# Tuning a nanobody against a molybdopterin synthase sulfur carrier

The target was the molybdopterin synthase sulfur carrier subunit from a Planctomycetaceae bacterium.

Target sequence: MTVKVCFEAQLRVAAGVEFVEVPLTDGDSVADVLRAASVAVPASVSDRLFAEDGSVRTSLLIFWNEIPVSARQCSTEGARTGDTIVVCPPIAGG

Starting nanobody, numbered sequentially rather than by an antibody scheme: QVQLVESGGGLAQAGGSLRLSCAASGRTSSLQVTAWFRQPPGKEREFVAAGFSGSSYTYYADSVKGRFTISRDNAKNTVYLQMNSLKPEDTAVYYCAASKRIGPLTPENFDYWGQGTQVTVSS

Predicted structure:
């Protein structure tokens, strides 16, 4: 029972992989899934996912099964087996 | 600056229980991960369990899942490791460690370490 976490753009470069599959425990939030993914990749990835207080950064672009969600929703919404979570860095001008 | 002090180690029989404590002091508000590691005789330090700031999420090594529980008392700035169903292979020096960032649960990613507390499990 796993959830897939995909890293995009500079997060993919920092992670060194396109995605990780992380185990899901009943009751895990989307944010908890991101915490689980962060232990499988270099710490520089977590610096870009989480603020110093441990919360998901509000600037992060997050897609849950292709639907954009806010950082706050990630802390309250429960992940399910087979979910795909995509994280992208903030949009740069250009 | 964070200081970590472990206590609660000792001698147990196989099947028994022990509870370890890790009291934290100093600038603890910056910590994102608190973890337990252990070093069995003649081996390198290995990960046991971790807790994360701002969350009830916990992460365990496969060898201890279902037997060990990490928990925290925020009022005391203390992290606990409840060790049940102890086995002789759990014999090790147990260390509390803390980090300001989430990353791989390996010793090199932790900046603060306690002095260690010995746990010995006899058959």
């Amino acid at each position: 029972m796993t959830v897939k976490v995909c890293f995009e753009a500079q997060l993919r470069v920092a992670a060194g992989v396109e995605f990780v599959e992380v185990p899901l425990t009943d009751g895990d939030s989307v944010a908890d899934v991101l915490r689980a993914a962060s232990v499988a990749v270099p710490a520089s990835v977590s610096d870009r996912l989480f603020a110093e207080d441990g919360s998901v950064r509000t600037s992060l672009l997050i897609f849950w099964n292709e639907i954009p969600v806010s950082a706050r929703q990630c802390s309250t919404e429960g992940a399910r087996t087979g979910d795909t979570i995509v994280v992208c860095p903030p949009i740069a001008g250009g | 600056q964070v200081q970590l002090v472990e206590s609660g180690g000792g001698l147990a029989q196989a099947g028994g229980s022990l509870r370890l404590s890790c009291a934290a002091s100093g600038r603890t508000s910056s910590l994102q991960v608190t973890a337990w590691f252990r070093q069995p005789p003649g081996k390198e330090r290995e990960f046991v369990a971790a807790g994360f700031s701002g969350s009830s999420y916990t992460y365990y090594a496969d060898s201890v899942k279902g037997r060990f529980t990490i928990s925290r008392d925020n009022a005391k700035n203390t992290v606990y490791l409840q060790m049940n169903s102890l086995k002789p292979e759990d014999t090790a020096v147990y260390y509390c460690a803390a980090s300001k960032r989430i990353g791989p649960l390996t010793p090199e990613n932790f900046d603060y370490w306690g002095q260690g507390t010995q746990v010995t499990v006899s058959s």

All structures and effects on binding were computed, not measured, and may be mistaken.

## 1. Gln32Tyr + Thr34Lys + Pro104Gly

In the binder's CDR1, Gln32 hydrogen-bonded to the backbone of target Ala51 and Glu52, while Thr34 had no lasting contact. Pro104, in CDR3, rested against target Val41 and Pro42.

The candidate was a large predicted loss and could not be placed reliably on the target. Trading rigid proline for flexible glycine may have loosened CDR3, although the three changes could not be judged separately.

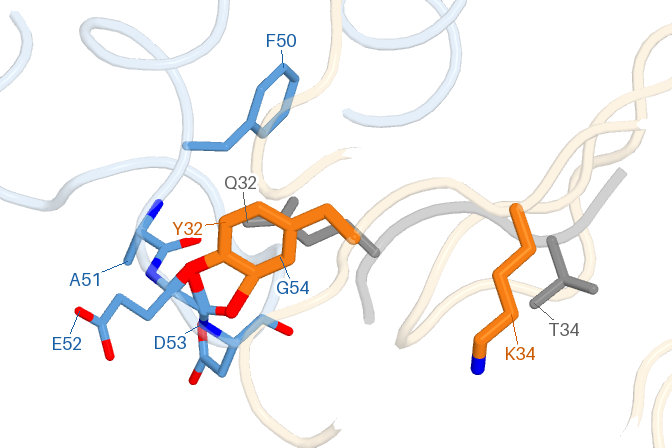
Gln32Tyr + Thr34Lys near target Ala51, Glu52 and Asp53, with old side chains gray, new ones orange and target residues blue. Here and below, any dashes link polar atoms that lie close in one sampled model; the text follows the consensus of the predictions, so the two can differ.

## 2. Phe52Tyr + Tyr59Ser + Pro104Asn

Two CDR2 rings lay on a target helix, Phe52 against its Arg35 and Val39, and Tyr59 against its Val39. Binder Pro104 touched target Val41 and Pro42.

These changes were expected to hurt badly, and no dependable binding mode emerged. All three made the binder more polar, which probably suited this largely nonpolar patch poorly.

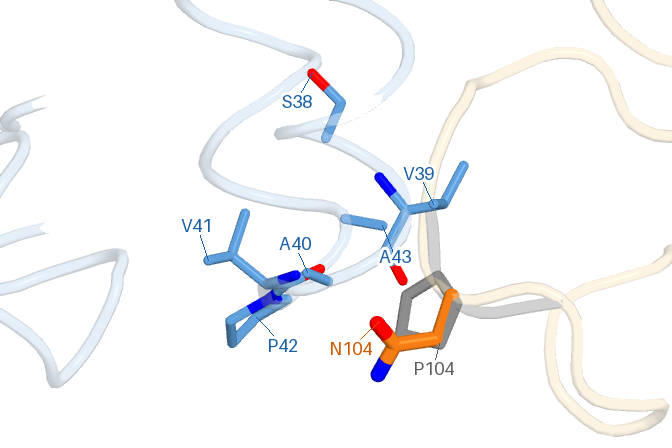
Pro104Asn, laid onto the earlier design's pose, near target Val41 and Pro42.

## 3. Tyr57Arg + Gly103Ser

Tyr57 of CDR2 spread across target Asp28, Asp32, Arg35 and Ala36. Gly103 of CDR3 only grazed target Ser38, Val39, Val41 and Ala43.

The pair was predicted to be harmful, leaving the binder's position uncertain. Arginine can look attractive beside aspartates, but its charge may not have replaced the broad packing of a ring. The serine could also have contributed.

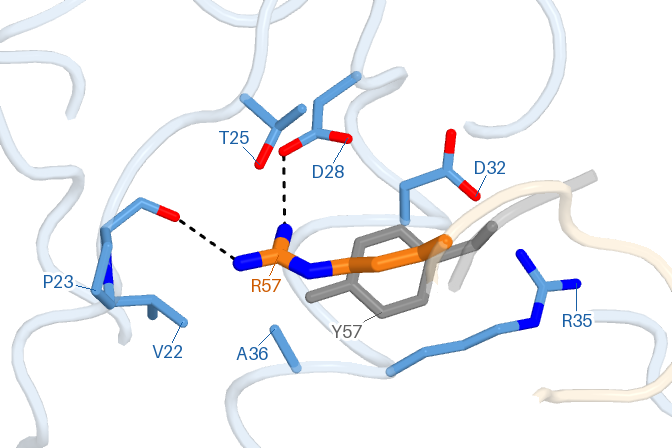
Tyr57Arg beside target Asp28, Asp32, Arg35 and Ala36.

## 4. Gly103Thr

This candidate altered only binder Gly103, which skimmed target Ser38, Val39, Val41 and Ala43.

A large predicted loss followed, with no trustworthy model of the complex. Glycine fits tight spaces and allows backbone turns that other residues resist, so branched threonine probably either crowded the target or distorted the loop.

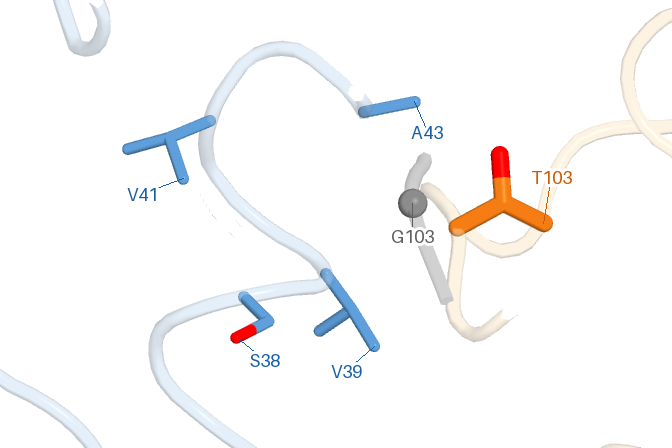
Gly103Thr facing target Ser38, Val39, Val41 and Ala43.

## 5. Tyr57Ser + Pro104Trp

Binder Tyr57 covered target Asp28, Asp32, Arg35 and Ala36, and binder Pro104 met the target loop at Val41 and Pro42.

Shrinking one and enlarging the other was predicted to be very harmful. The binder found no clear seat, perhaps because serine gave up the ring's packing, or because tryptophan was too bulky for the proline's place.

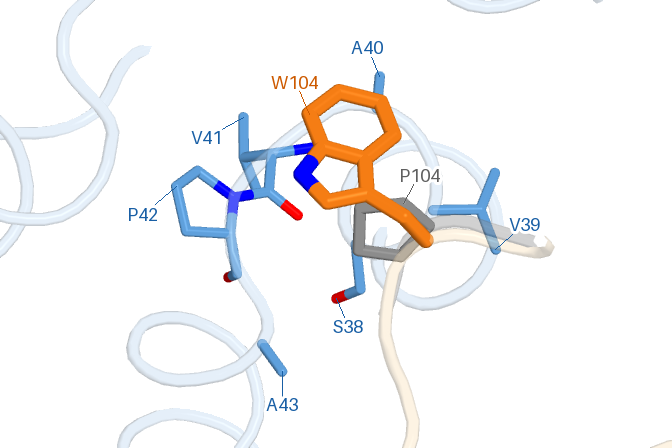
Pro104Trp, superimposed on the earlier design's pose, near target Val41, Pro42 and Ala43.

## 6. Ser53His

Ser53, in the binder's CDR2, made only glancing contact with Asp53 in a target loop.

Histidine brought a predicted gain, and this candidate became the current lead. The new side chain packed against target Asp53 and hydrogen-bonded to its backbone. Its longer reach and polar ring apparently bridged a gap that serine could not.

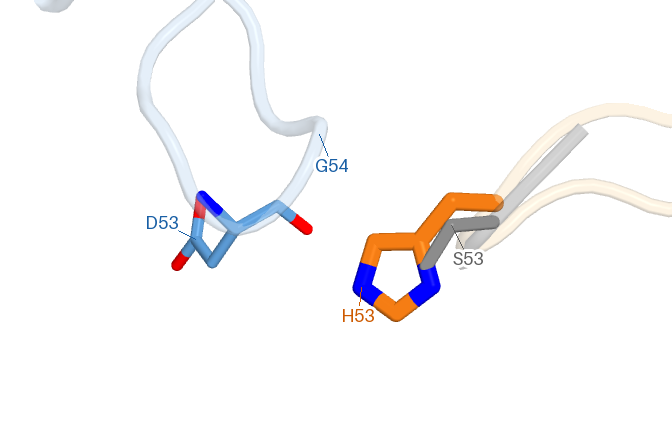
Ser53His next to target Asp53 and Gly54.

## 7. Gln32Tyr + Tyr57Arg + Pro104Gly

In the current lead, Gln32 bonded to the backbone of target Ala51 and Glu52. Binder Tyr57 lay on target Asp28, Asp32 and Ala36, and binder Pro104 on target Val41.

The combination was expected to hurt severely and gave no reliable contacts to inspect. Each change had appeared in an earlier losing candidate, but never alone, so the blame could not be divided.

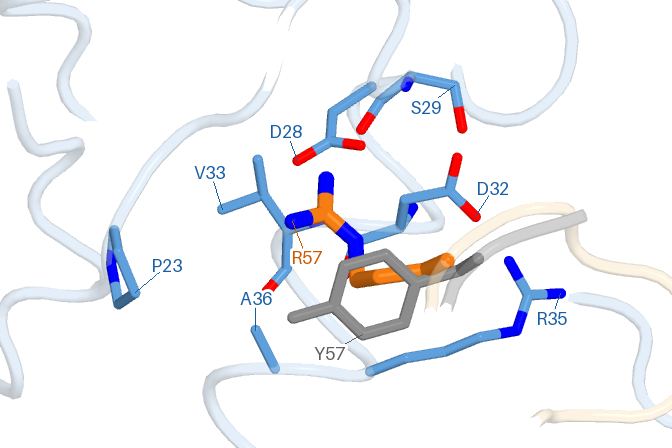
Tyr57Arg, placed on the earlier design's pose, near target Asp28, Asp32 and Ala36.

## 8. Ser55Thr + Tyr57Asn

Ser55 of CDR2 hydrogen-bonded to target Asp32, while nearby Tyr57 leaned on target Asp28, Asp32 and Ala36.

The result was a large predicted loss, without a convincing bound arrangement. Threonine kept a hydroxyl but added a branch, and asparagine offered much less surface than tyrosine. Either could have upset the fit around target Asp32.

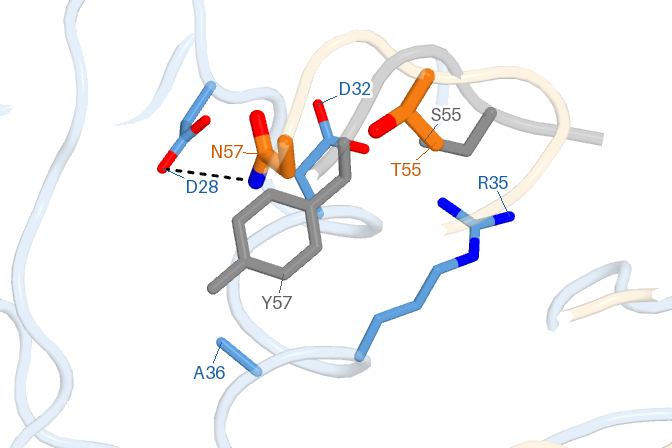
Ser55Thr + Tyr57Asn opposite target Asp28, Asp32, Arg35 and Ala36.

## 9. Gln32Leu + Asn109Arg

Binder Gln32 still hydrogen-bonded to the backbone of target Ala51 and Glu52. Asn109, in CDR3, had no consistent partner on the target.

Together the changes were predicted to be helpful, and both joined His53 in the current lead. Leu32 settled against target Asp53 and Gly54, while Arg109 lay on target Ala43 and formed a salt bridge with Asp47 of the same helix. Binder Ile102 also gained contact with target Gly54, and binder Pro104 with target Ala43. These additions apparently outweighed the glutamine's lost bonding and some packing surrendered by binder Phe52, His53 and Ser55.

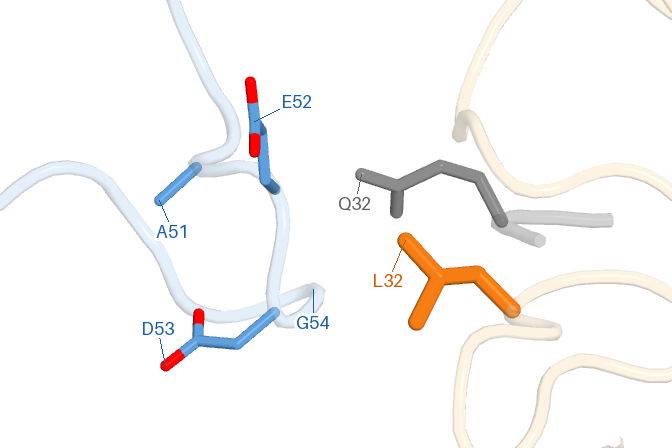
Gln32Leu alongside target Ala51, Glu52, Asp53 and Gly54.

## 10. Ile102Phe + Arg109Asn

Ile102 of CDR3 sat against target Phe50 and Gly54, and binder Arg109 engaged target Ala43 and Asp47.

This candidate was expected to hurt. Phe102 kept the isoleucine's partners and added target Arg35, but Asn109 merely brushed target Ala43, leaving binder Arg101 to pair with target Asp47. Binder Leu32, Phe52 and Tyr57 each lost some packing. Removing the arginine was a plausible cause, though this pair alone could not establish that.

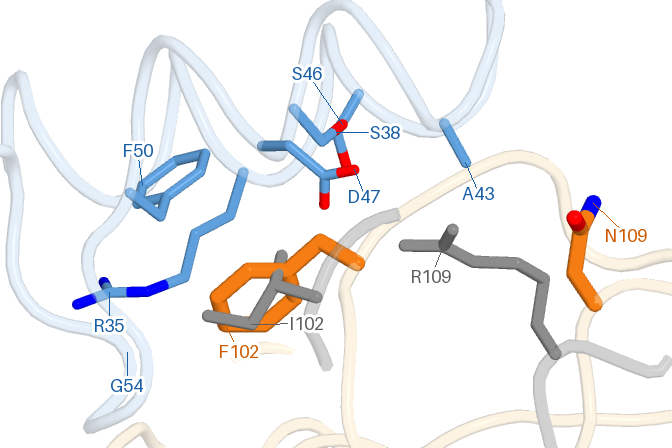
Ile102Phe + Arg109Asn among target Arg35, Ala43, Asp47, Phe50 and Gly54.

## 11. Phe52Ser + Gly103Val

Binder Phe52 rested on target Arg35, and binder Gly103 lightly touched target Ser38, Val39 and Ser46.

The changes were predicted to be strongly harmful, and the docking became ambiguous. Valine branches as threonine does, so it may have caused the same difficulty at position 103, possibly compounded by the missing ring at 52.

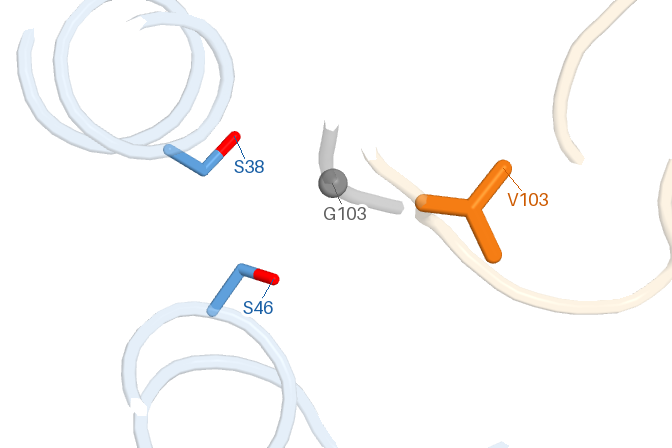
Gly103Val, overlaid on the earlier design's pose, near target Ser38 and Ser46.

## 12. Ser55Arg + Ile102Asn

The hydroxyl of binder Ser55 bonded to target Asp32, while binder Ile102 nestled against target Phe50 and Gly54.

Replacing both produced a large predicted loss and no well-defined complex. Polar asparagine was probably a poor partner for the target's phenylalanine, and arginine may have been too long for the serine's site despite its complementary charge.

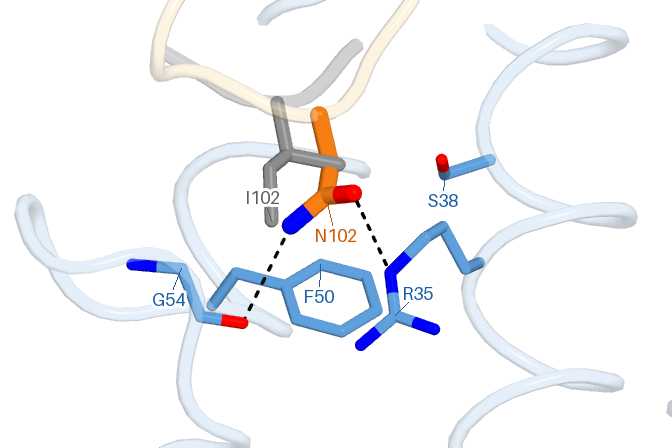
Ile102Asn near target Arg35, Ser38, Phe50 and Gly54.

## 13. Tyr57Arg + Ile102Leu + Pro104Gly

Binder Tyr57 contacted target Asp32, Arg35 and Ala36. In CDR3, Ile102 met target Phe50 and Gly54, and Pro104 met target Ala43.

The trio was expected to hurt greatly, and its placement was unresolved. Leucine preserved the nonpolar character at 102, making the lost ring and proline the likelier causes, although a different side-chain shape could also have mattered.

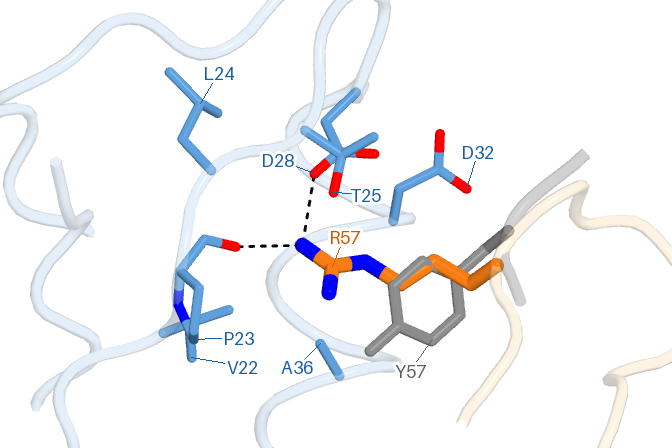
Tyr57Arg with target Val22, Thr25, Asp28, Asp32 and Ala36.

## 14. Arg109Lys

Binder Arg109 lay across target Ala43 and made a salt bridge to target Asp47. Lysine retained its positive charge.

The swap was a large predicted loss. Lys109 hardly reached target Ala43, and the bridge to target Asp47 passed to binder Arg101. Charge alone seemed insufficient: arginine's longer reach and flat guanidinium group probably allowed it to pack and pair at once.

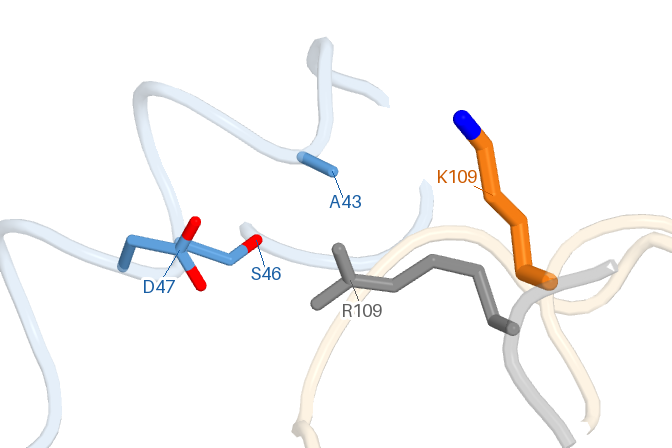
Arg109Lys beside target Ala43, Ser46 and Asp47.

## 15. Tyr59Phe

Tyr59 of CDR2 pressed against target Val39, and this change removed only its hydroxyl.

It was predicted to be harmless but no clear improvement, so the current lead stood. Phe59 kept the contact with target Val39, suggesting that the ring did the useful work.

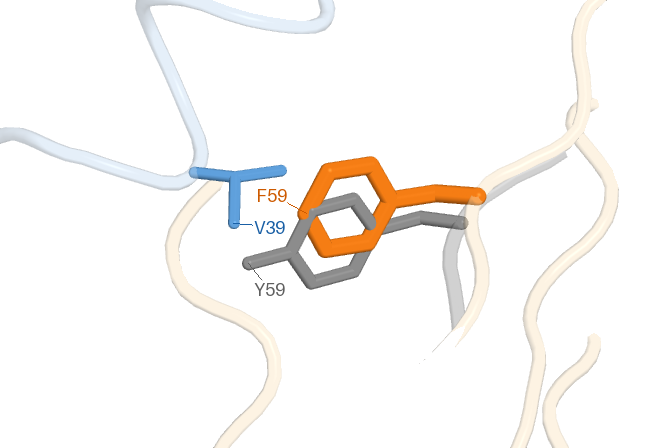
Tyr59Phe next to target Val39.

## 16. Arg109Asn

Binder Arg109, the partner of target Ala43 and Asp47, was returned to the starting asparagine while Leu32 stayed.

The reversal was predicted to be very harmful. Asn109 held no stable contact, and binder Ile102 lost touch with target Gly54. Binder Arg101 again paired with target Asp47, apparently an inadequate substitute. This supported Arg109 as an important part of candidate 9's gain. Candidate 10 had lost less with the same reversal, so its Phe102 may have partly compensated.

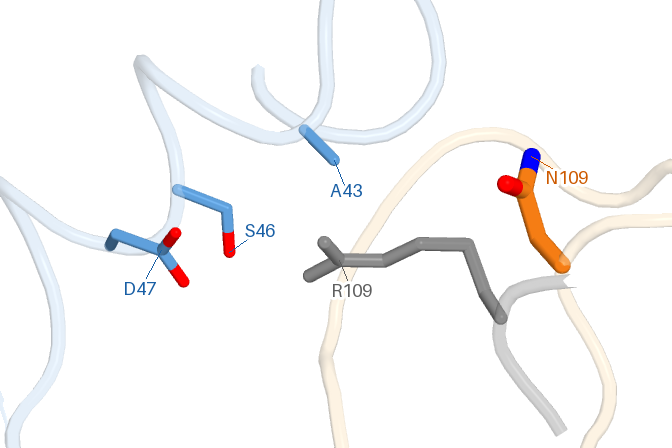
Arg109Asn beside target Ala43, Ser46 and Asp47.

## 17. Leu32Tyr + Ser99Arg + Ile102Phe

Binder Leu32 touched target Asp53 and Gly54, and binder Ile102 touched target Phe50 and Gly54. Ser99 of CDR3 had no regular contact.

Enlarging all three gave a large predicted loss, with no credible bound position. The added bulk may have crowded the target loop or reshaped CDR3, but no single change could be held responsible.

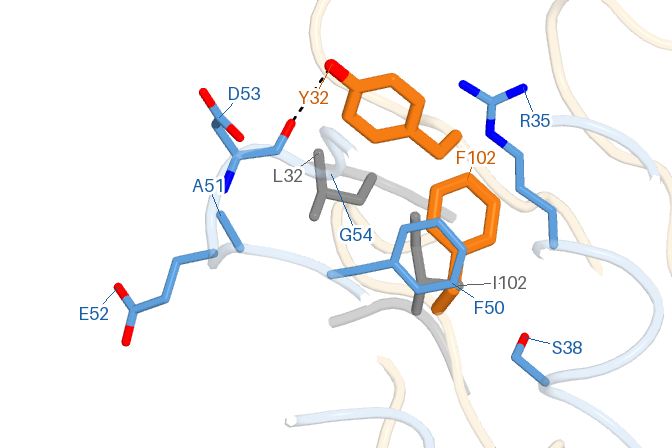
Leu32Tyr + Ile102Phe around target Arg35, Phe50, Asp53 and Gly54.

## 18. Leu31Ile + Val33Ile + Tyr59Phe

Neither Leu31 nor Val33 of the binder's CDR1 had a persistent target contact, while binder Tyr59 lay against target Val39.

This candidate was expected to help and became the current lead. Both isoleucines still lacked steady contacts, but binder Phe59 and Phe52 now each packed against target Ala36 and Val39. Binder Ser55 exchanged its hydrogen bond to target Asp32 for packing, binder Leu32 lost target Gly54, and binder Tyr57 lost target Arg35. Because Tyr59Phe alone had been neutral, the isoleucines probably contributed, perhaps by adjusting the loops from within. The contacts did not reveal how.

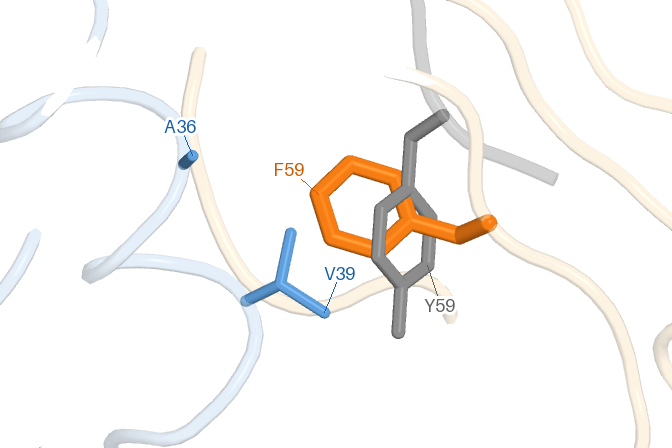
Tyr59Phe facing target Ala36 and Val39.

## What the predictions favored

Candidate 18 was the best design overall, a large predicted gain over the start. It carried Leu31Ile + Gln32Leu + Val33Ile + Ser53His + Tyr59Phe + Asn109Arg.

Final sequence: QVQLVESGGGLAQAGGSLRLSCAASGRTSSILITAWFRQPPGKEREFVAAGFHGSSYTFYADSVKGRFTISRDNAKNTVYLQMNSLKPEDTAVYYCAASKRIGPLTPERFDYWGQGTQVTVSS

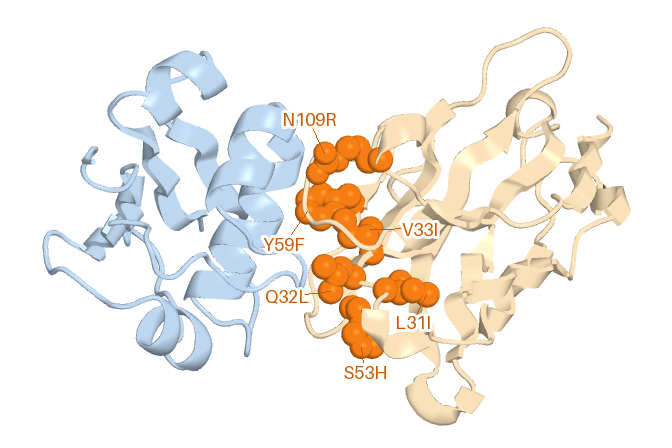
The whole final complex, with the target pale blue, the binder pale orange and side chains that differ from the start as orange spheres.

In this confidently modelled interface, the predictions favored aromatic CDR2 side chains along the target helix from Asp32 to Val39. Binder Phe52 and Phe59 covered target Ala36 and Val39, and binder Tyr57 extended from that helix to target Val22, hydrogen-bonding to the backbone of target Pro23. Small residues fitted alongside: Ser55 against target Asp32, and Ser56 bonded to target Thr25 and Asp28.

In CDR3, the clearest preferences were glycine at 103 and arginine at 109, where neither lysine nor asparagine reproduced the hold on target Ala43 and Asp47. Nonpolar residues completed that face, with Ile102 on target Arg35 and Phe50, Pro104 on target Pro42 and Ala43, and Leu105 on target Val39. Binder Leu32 met target Asp53. Histidine at binder position 53 was also favored, although its initial contacts did not persist.

The predictions argued against branched residues at 103 and against replacing Arg109. Removing the rings at 52, 57 or 59, replacing Ser55 or Pro104, and making 102 polar also accompanied predicted losses, but only in combinations, so those warnings were less certain.